The target is an HTH gntR-type domain-containing protein from Prauserella.

Target sequence: MDHDGPDFVWEQVAADLRADIESGALAPGVRLPSESALASIYGVARGTIGRALLKLKEDGLVVTRFGRGTFVART

Starting nanobody, numbered sequentially along the chain: DVQLVESGGGSVQAGGSLRLSCAASGRTSGLKILAWFRQAPGKEREFVVAIFRIRGVISYADSVKGRFTISVDNAKDTVYLQMNSLKPEDTAVYYCAANRGLVIDEESFGYWGLGTQVTVSS

Computed backbone of the complex, before any changes:
């Protein structure tokens, strides 16, 4: 991640995940890695992942099912 | 638009070592995961290890942890699998696979090599 860039780190994570969803690299209905796994993969705090996923949820790109994880939206 | 070519397979006695290579070519900059899977005769293909290219996070299957080590030469777009303390149960065709997304489920991998045979004799 570009920690010194013009965007907050959570925005960069959200943009990267959005690009994967829009391209089909993360297909509709697929379960994302856990927040702790994403934090490890991106090298960011878990709260940063939480903020990025919240934005994607607000935009309708993912759905969160408590106890089951976060999934790419089907519609 | 991505080609994966494995090499380094062969026959070895139990307790021995082998090093596999997977050379990636084509539009490799968008690949987020490089992984090894293996398929033993009469069994379903199973996950061995993956490396997430964003910053090199590695996930090993429990059956190989401590014995296998993955590494990457990003300048050559080549991933290596060092296999030590080999057991007859490690006998399989080993496949290199790649994914543009961040999911390690087998069905999510869009690019596969043809595989390289590893045979471990007792």
């Amino acid at each position: 991640m570009d920690h010194d860039g013009p965007d907050f780190v959570w925005e960069q994570v959200a943009a990267d995940l959005r690009a994967d969803i829009e391209s089909g690299a993360l297909a509709p209905g697929v379960r994302l890695p856990s927040e702790s796994a994403l934090a490890s993969i991106y090298g960011v705090a878990r709260g940063t992942i939480g903020r990025a996923l919240l934005k994607l949820k607000e935009d309708g790109l993912v759905v969160t099912r408590f106890g089951r994880g976060t999934f790419v939206a089907r519609t | 638009d991505v080609q994966l070519v494995e090499s380094g397979g062969g026959s070895v006695q139990a307790g021995g070592s082998l090093r596999l290579s997977c050379a990636a070519s084509g539009r490799t900059s968008g690949l987020k995961i490089l992984a090894w899977f293996r398929q033993a005769p009469g069994k379903e293909r199973e996950f061995v290890v993956a490396i997430f290219r964003i910053r090199g996070v590695i996930s090993y299957a429990d059956s190989v942890k401590g014995r296998f080590t993955i590494s990457v030469d990003n300048a050559k777009d080549t991933v290596y699998l060092q296999m030590n303390s080999l057991k007859p149960e490690d006998t399989a065709v080993y496949y290199c696979a790649a994914n543009r997304g961040l999911v390690i489920d087998e069905e999510s991998f869009g690019y596969w090599g043809l595989g390289t045979q590893v045979t471990v004799s007792s």

Every structure and binding outcome described here is a computational prediction, not a measurement.

## Design 1

The nanobody's Arg55, in CDR2, hydrogen-bonds to the backbone of target Ser40 and rests against Ile41, Tyr42 and Gly43. What does R55M do?

Result: Predicted binding is much weaker, with no reliable pose. Methionine is long but cannot donate a side-chain hydrogen bond, which may matter here. The starting sequence remains the working design.

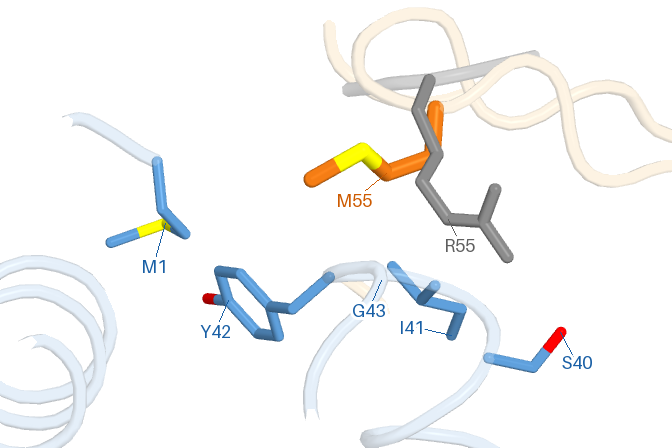
R55M overlaid on the earlier pose near Ser40 to Gly43, with the old side chain gray, the new one orange and target residues blue. Dashes in these pictures mark polar contacts in a single prediction; the text goes by what most predictions agree on, which may be fewer bonds.

## Design 2

Ile54, also in CDR2, packs against target Tyr42. How does I54Q fare?

Result: It brings a large predicted loss and an uncertain pose. A polar amide probably suits the aromatic ring less well than isoleucine's branched hydrocarbon.

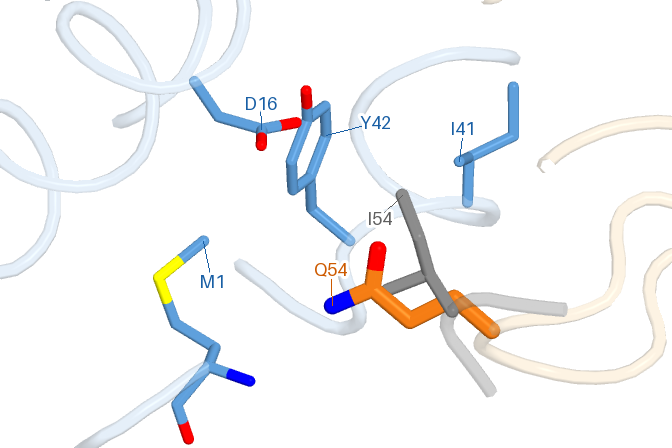
I54Q with target Ile41 and Tyr42.

## Design 3

Lys32 in CDR1 forms salt bridges with target Asp16 and Asp20, while Ile54 and Arg55 both touch Tyr42. What follows from K32N/I54L/R55Q?

Result: Predicted binding weakens sharply, and no clear pose emerges. Positive charges disappear and a hydrophobic side chain changes shape, so no single edit can be blamed.

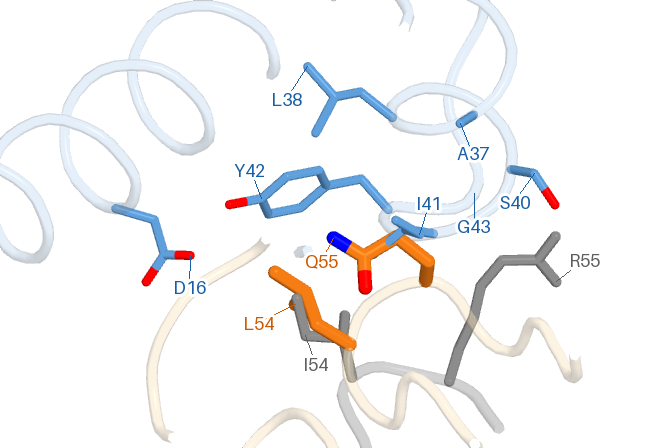
R55Q and I54L overlaid on the earlier pose near target Ser40 to Gly43.

## Design 4

Ile33 in CDR1 has no stable contact with the target. Does I33V matter?

Result: It gives a predicted gain and becomes the working design. Val33 makes no stable contact either, but the nanobody's Leu102 now reaches target Ile41. The effect is presumably indirect, perhaps through how the loops settle.

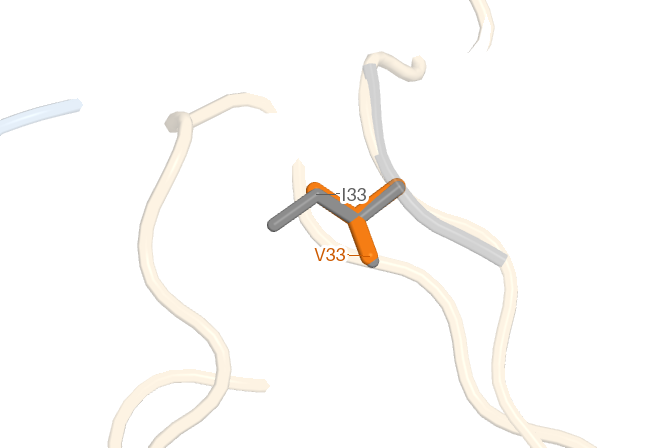
I33V, with no target residue close enough to draw.

## Design 5

Gly101 in CDR3 only grazes target Ala25 and Leu26. What happens with G101L?

Result: The predicted loss is large, and the pose becomes unreliable. There may be no room for a side chain, or the loop may need glycine's backbone flexibility.

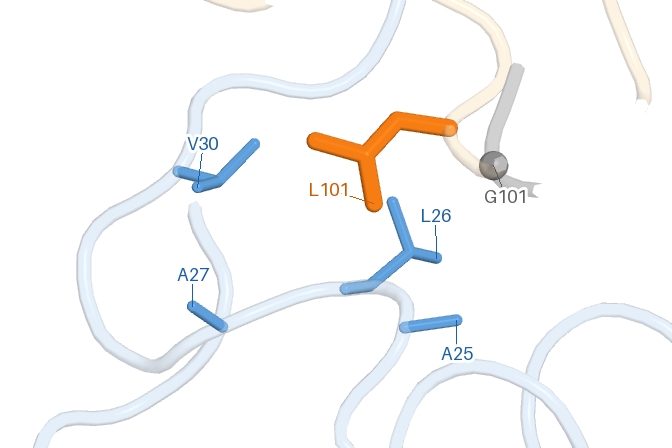
G101L with target Ala25, Leu26, Ala27 and Val30.

## Design 6

K32Y replaces the lysine paired with target Asp16 and Asp20. How does predicted binding respond?

Result: It is far weaker, with no settled pose. Neutral tyrosine cannot form salt bridges, which likely leaves these aspartates without a suitable partner.

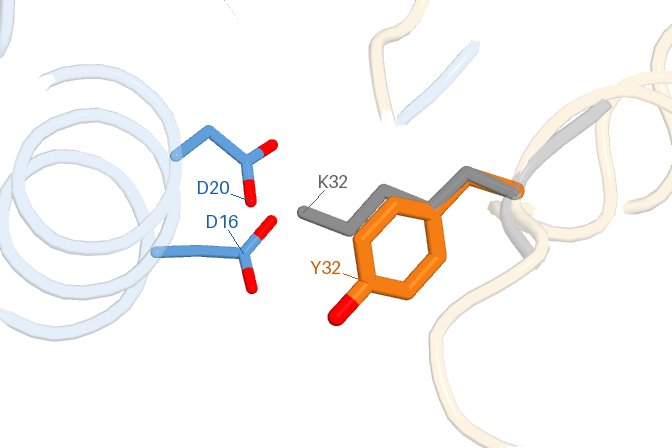
K32Y overlaid on the earlier pose beside target Asp16 and Asp20.

## Design 7

Val103 in CDR3 lies against target Val30 and Pro33. What is the effect of V103Y?

Result: A large predicted loss follows, without a dependable pose. The ring may be too bulky for the space valine occupies.

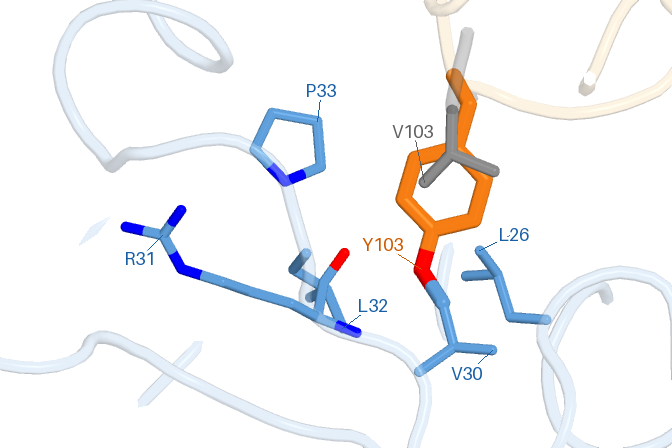
V103Y with target Leu26 and Val30 to Pro33.

## Design 8

Leu102 in CDR3 contacts target Ile41 and Tyr42. What does L102E change?

Result: Predicted binding falls steeply, and the nanobody cannot be placed with confidence. Burying a carboxylate against this hydrophobic patch is probably costly.

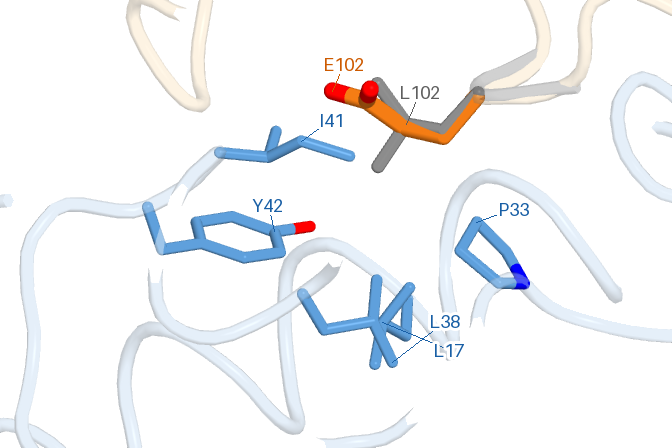
L102E overlaid on the earlier pose near target Pro33, Leu38, Ile41 and Tyr42.

## Design 9

Arg53 in CDR2, and Glu106 and Gly110 in CDR3, lack stable target contacts. How does R53Q/E106I/G110A compare with the working design?

Result: Predicted binding is essentially unchanged, so these edits are not kept. The new residues also make no lasting contact, which may explain the tolerance, although Arg55 picks up packing against target Ile41.

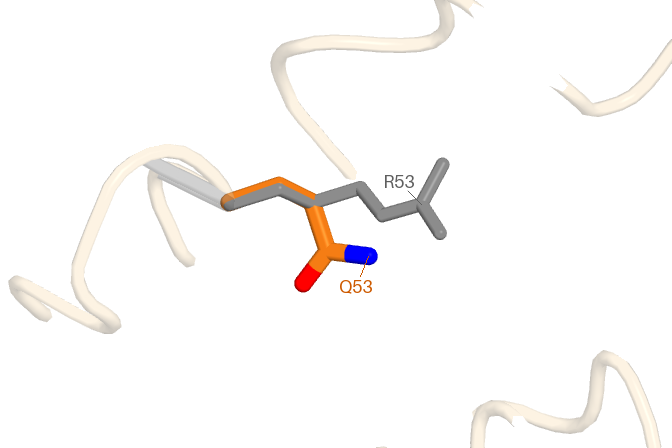
R53Q, with no target residue within drawing range.

## Design 10

Like Glu106 and Gly110, Ser108 in CDR3 has no steady partner on the target. What comes of E106I/S108D/G110A?

Result: Predicted binding is much stronger, and these edits join I33V in the working design. Asp108 packs against target Val30, while Ile106 and Ala110 make no stable contact. Elsewhere, Ile54 reaches target Ile41, Asn99 hydrogen-bonds to the backbone of target Ala25, and Arg100 leans on that alanine.

Comparison with Design 9 points to S108D, perhaps through a repositioned CDR3. However, that design also carried R53Q, and Asp108 may need its companion edits.

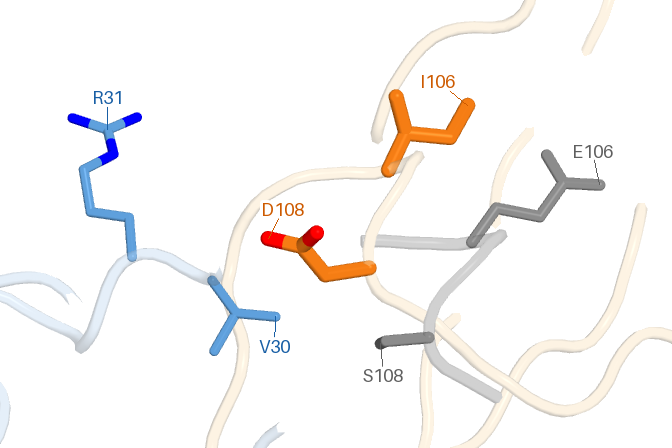
S108D and E106I with target Val30 and Arg31.

## Design 11

Phe52 in CDR2 touches target Ile41, and Ile54 touches Ile41 and Tyr42. Val103 now just brushes Leu26, Val30 and Arg31. What does F52R/I54V/V103I do?

Result: The predicted loss is large, with no trustworthy pose. A charge beside Ile41, reduced reach at 54 or crowding at 103 could each contribute.

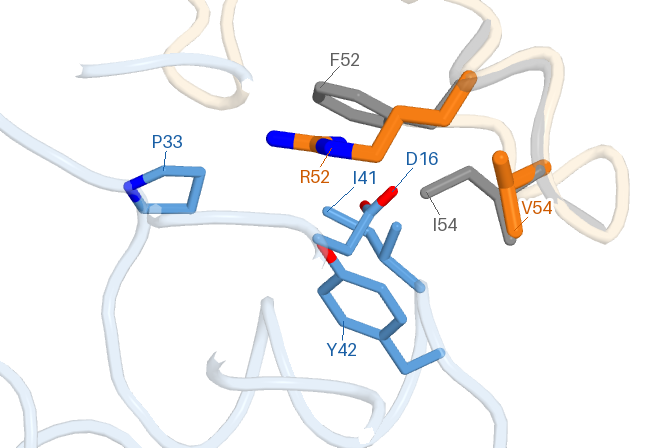
I54V and F52R overlaid on the earlier pose near target Pro33, Ile41 and Tyr42.

## Design 12

Gly101 now makes a backbone-to-backbone hydrogen bond with target Ala25. How does G101V fare?

Result: Predicted binding is much weaker, and the pose is unresolved. As with leucine, adding a side chain probably obstructs the close approach or shape of this loop.

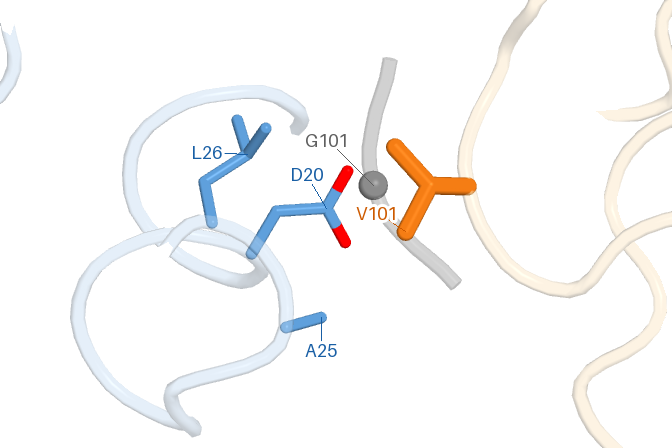
G101V with target Asp20, Ala25 and Leu26.

## Design 13

Phe52 meets target Ile41, Leu102 spans Pro33, Ile41 and Tyr42, and Ile104 in CDR3 rests on Pro33. What is expected of F52Y/L102V/I104N?

Result: There is a large predicted loss and no convincing pose. Added polarity at 52 and 104 and a shorter side chain at 102 may all erode hydrophobic packing, but their effects cannot be separated.

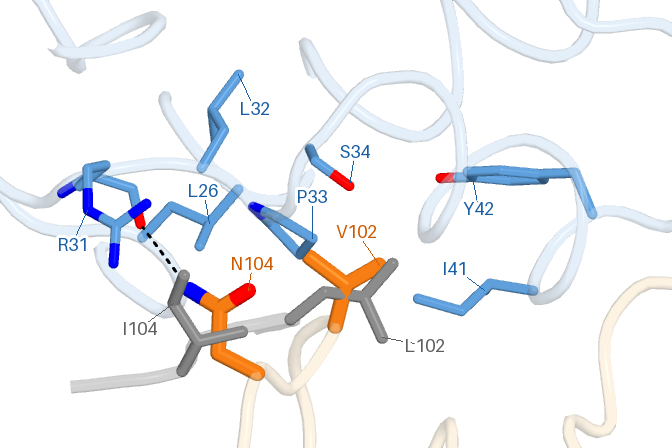
L102V and I104N with target Pro33, Ile41 and Tyr42.

## Design 14

Lys32 pairs with target Asp16 and Asp20, Gly101 bonds to Ala25, and Leu102 covers Pro33, Ile41 and Tyr42. What happens with K32R/G101N/L102I?

Result: Predicted binding drops markedly, leaving the pose in doubt. Given the earlier edits at 101, losing glycine could be enough, so this says little about arginine at 32 or isoleucine at 102.

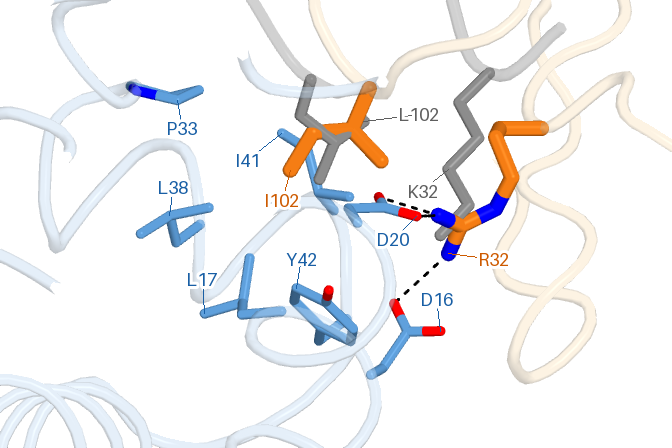
L102I and K32R with target Asp16, Asp20, Pro33, Ile41 and Tyr42.

## Design 15

Phe52 contacts target Ile41, Arg55 bonds to the Ser40 backbone, and Asp105 in CDR3 forms a salt bridge with Arg31. How does F52W/R55W/D105W compare?

Result: It shows a large predicted loss, with no well-defined pose. The tryptophans add bulk, remove the salt bridge and give up arginine's hydrogen bond, any of which might be responsible.

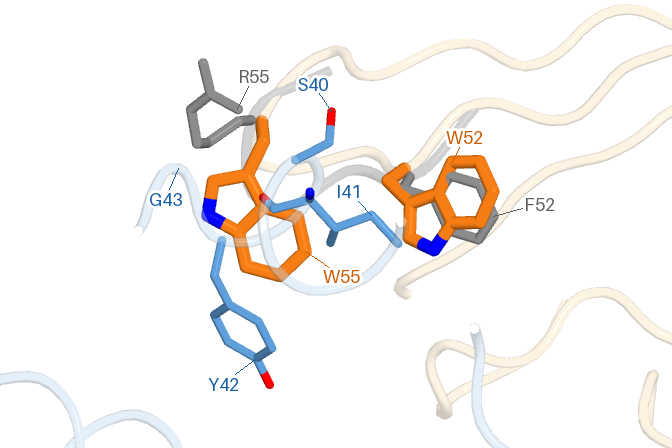
R55W and F52W overlaid on the earlier pose near target Ser40 to Gly43.

## Design 16

F52M changes only the phenylalanine lying against target Ile41. What is the effect?

Result: Predicted binding is far weaker, and no firm pose is found. Methionine is also hydrophobic, so the size and flat shape of the phenyl ring probably matter.

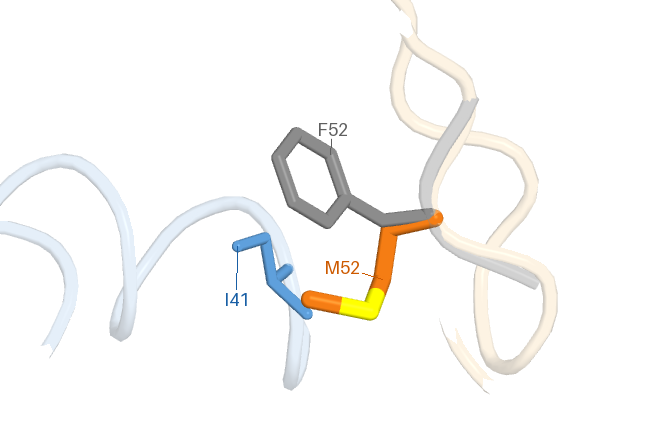
F52M overlaid on the earlier pose beside target Ile41.

## Design 17

Asp108 packs against target Val30. What does D108V do?

Result: It causes a large predicted loss and is not kept. Val108 has no stable target contact. Ile54 also loses its contact with Ile41, and Asn99 and Arg100 lose theirs with Ala25. These are the contacts gained in Design 10, suggesting that aspartate helps organize the wider interface. Its contact with Val30 alone does not explain how.

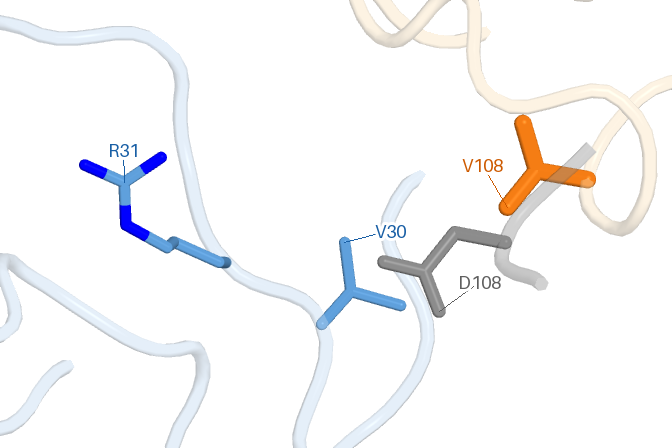
D108V with target Val30 and Arg31.

## What this target wants from a binder

The best design overall is Design 10, carrying I33V/E106I/S108D/G110A. Its modelled interface is confident, and its predicted binding is much stronger than that of the starting nanobody.

Its sequence: DVQLVESGGGSVQAGGSLRLSCAASGRTSGLKVLAWFRQAPGKEREFVVAIFRIRGVISYADSVKGRFTISVDNAKDTVYLQMNSLKPEDTAVYYCAANRGLVIDIEDFAYWGLGTQVTVSS

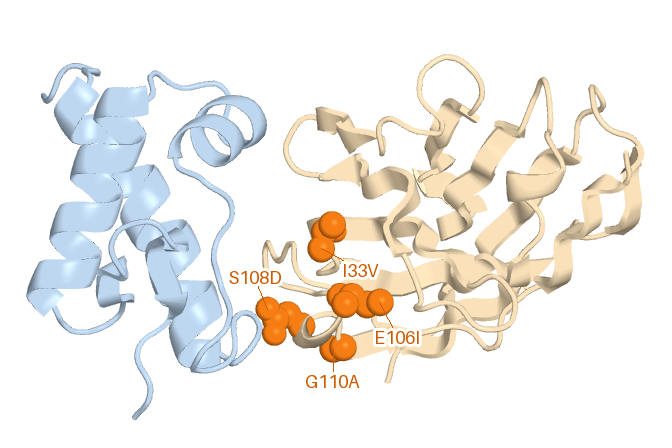
The final complex, with the target pale blue, the nanobody pale orange and side chains that differ from the start as orange spheres.

The predictions favor closely fitted hydrophobic side chains over target Pro33, Ile41 and Tyr42, supplied by the nanobody's Phe52, Ile54, Val57, Leu102 and Ile104. Around this patch, they favor Lys32 opposite target Asp16 and Asp20, and Arg55 at the Ser40 backbone. Asp105 pairs with target Arg31, though neither it nor Ile104 was edited alone, and Val57 was never edited.

Along target Ala25, the models favor glycine at 101, with Asn99 and Arg100 adding contacts. They also prefer a compact valine at 103, aspartate at 108 beside target Val30, and valine at 33, which seems to act indirectly.

The predictions argue against polar or charged replacements on the hydrophobic patch, removing the charge at 32 or 55, and adding bulk at 101 or 103. Hydrophobicity alone is not enough, as F52M and D108V suggest. The predicted gains all come from editing positions that had no stable target contact, while leaving the established contact residues in place.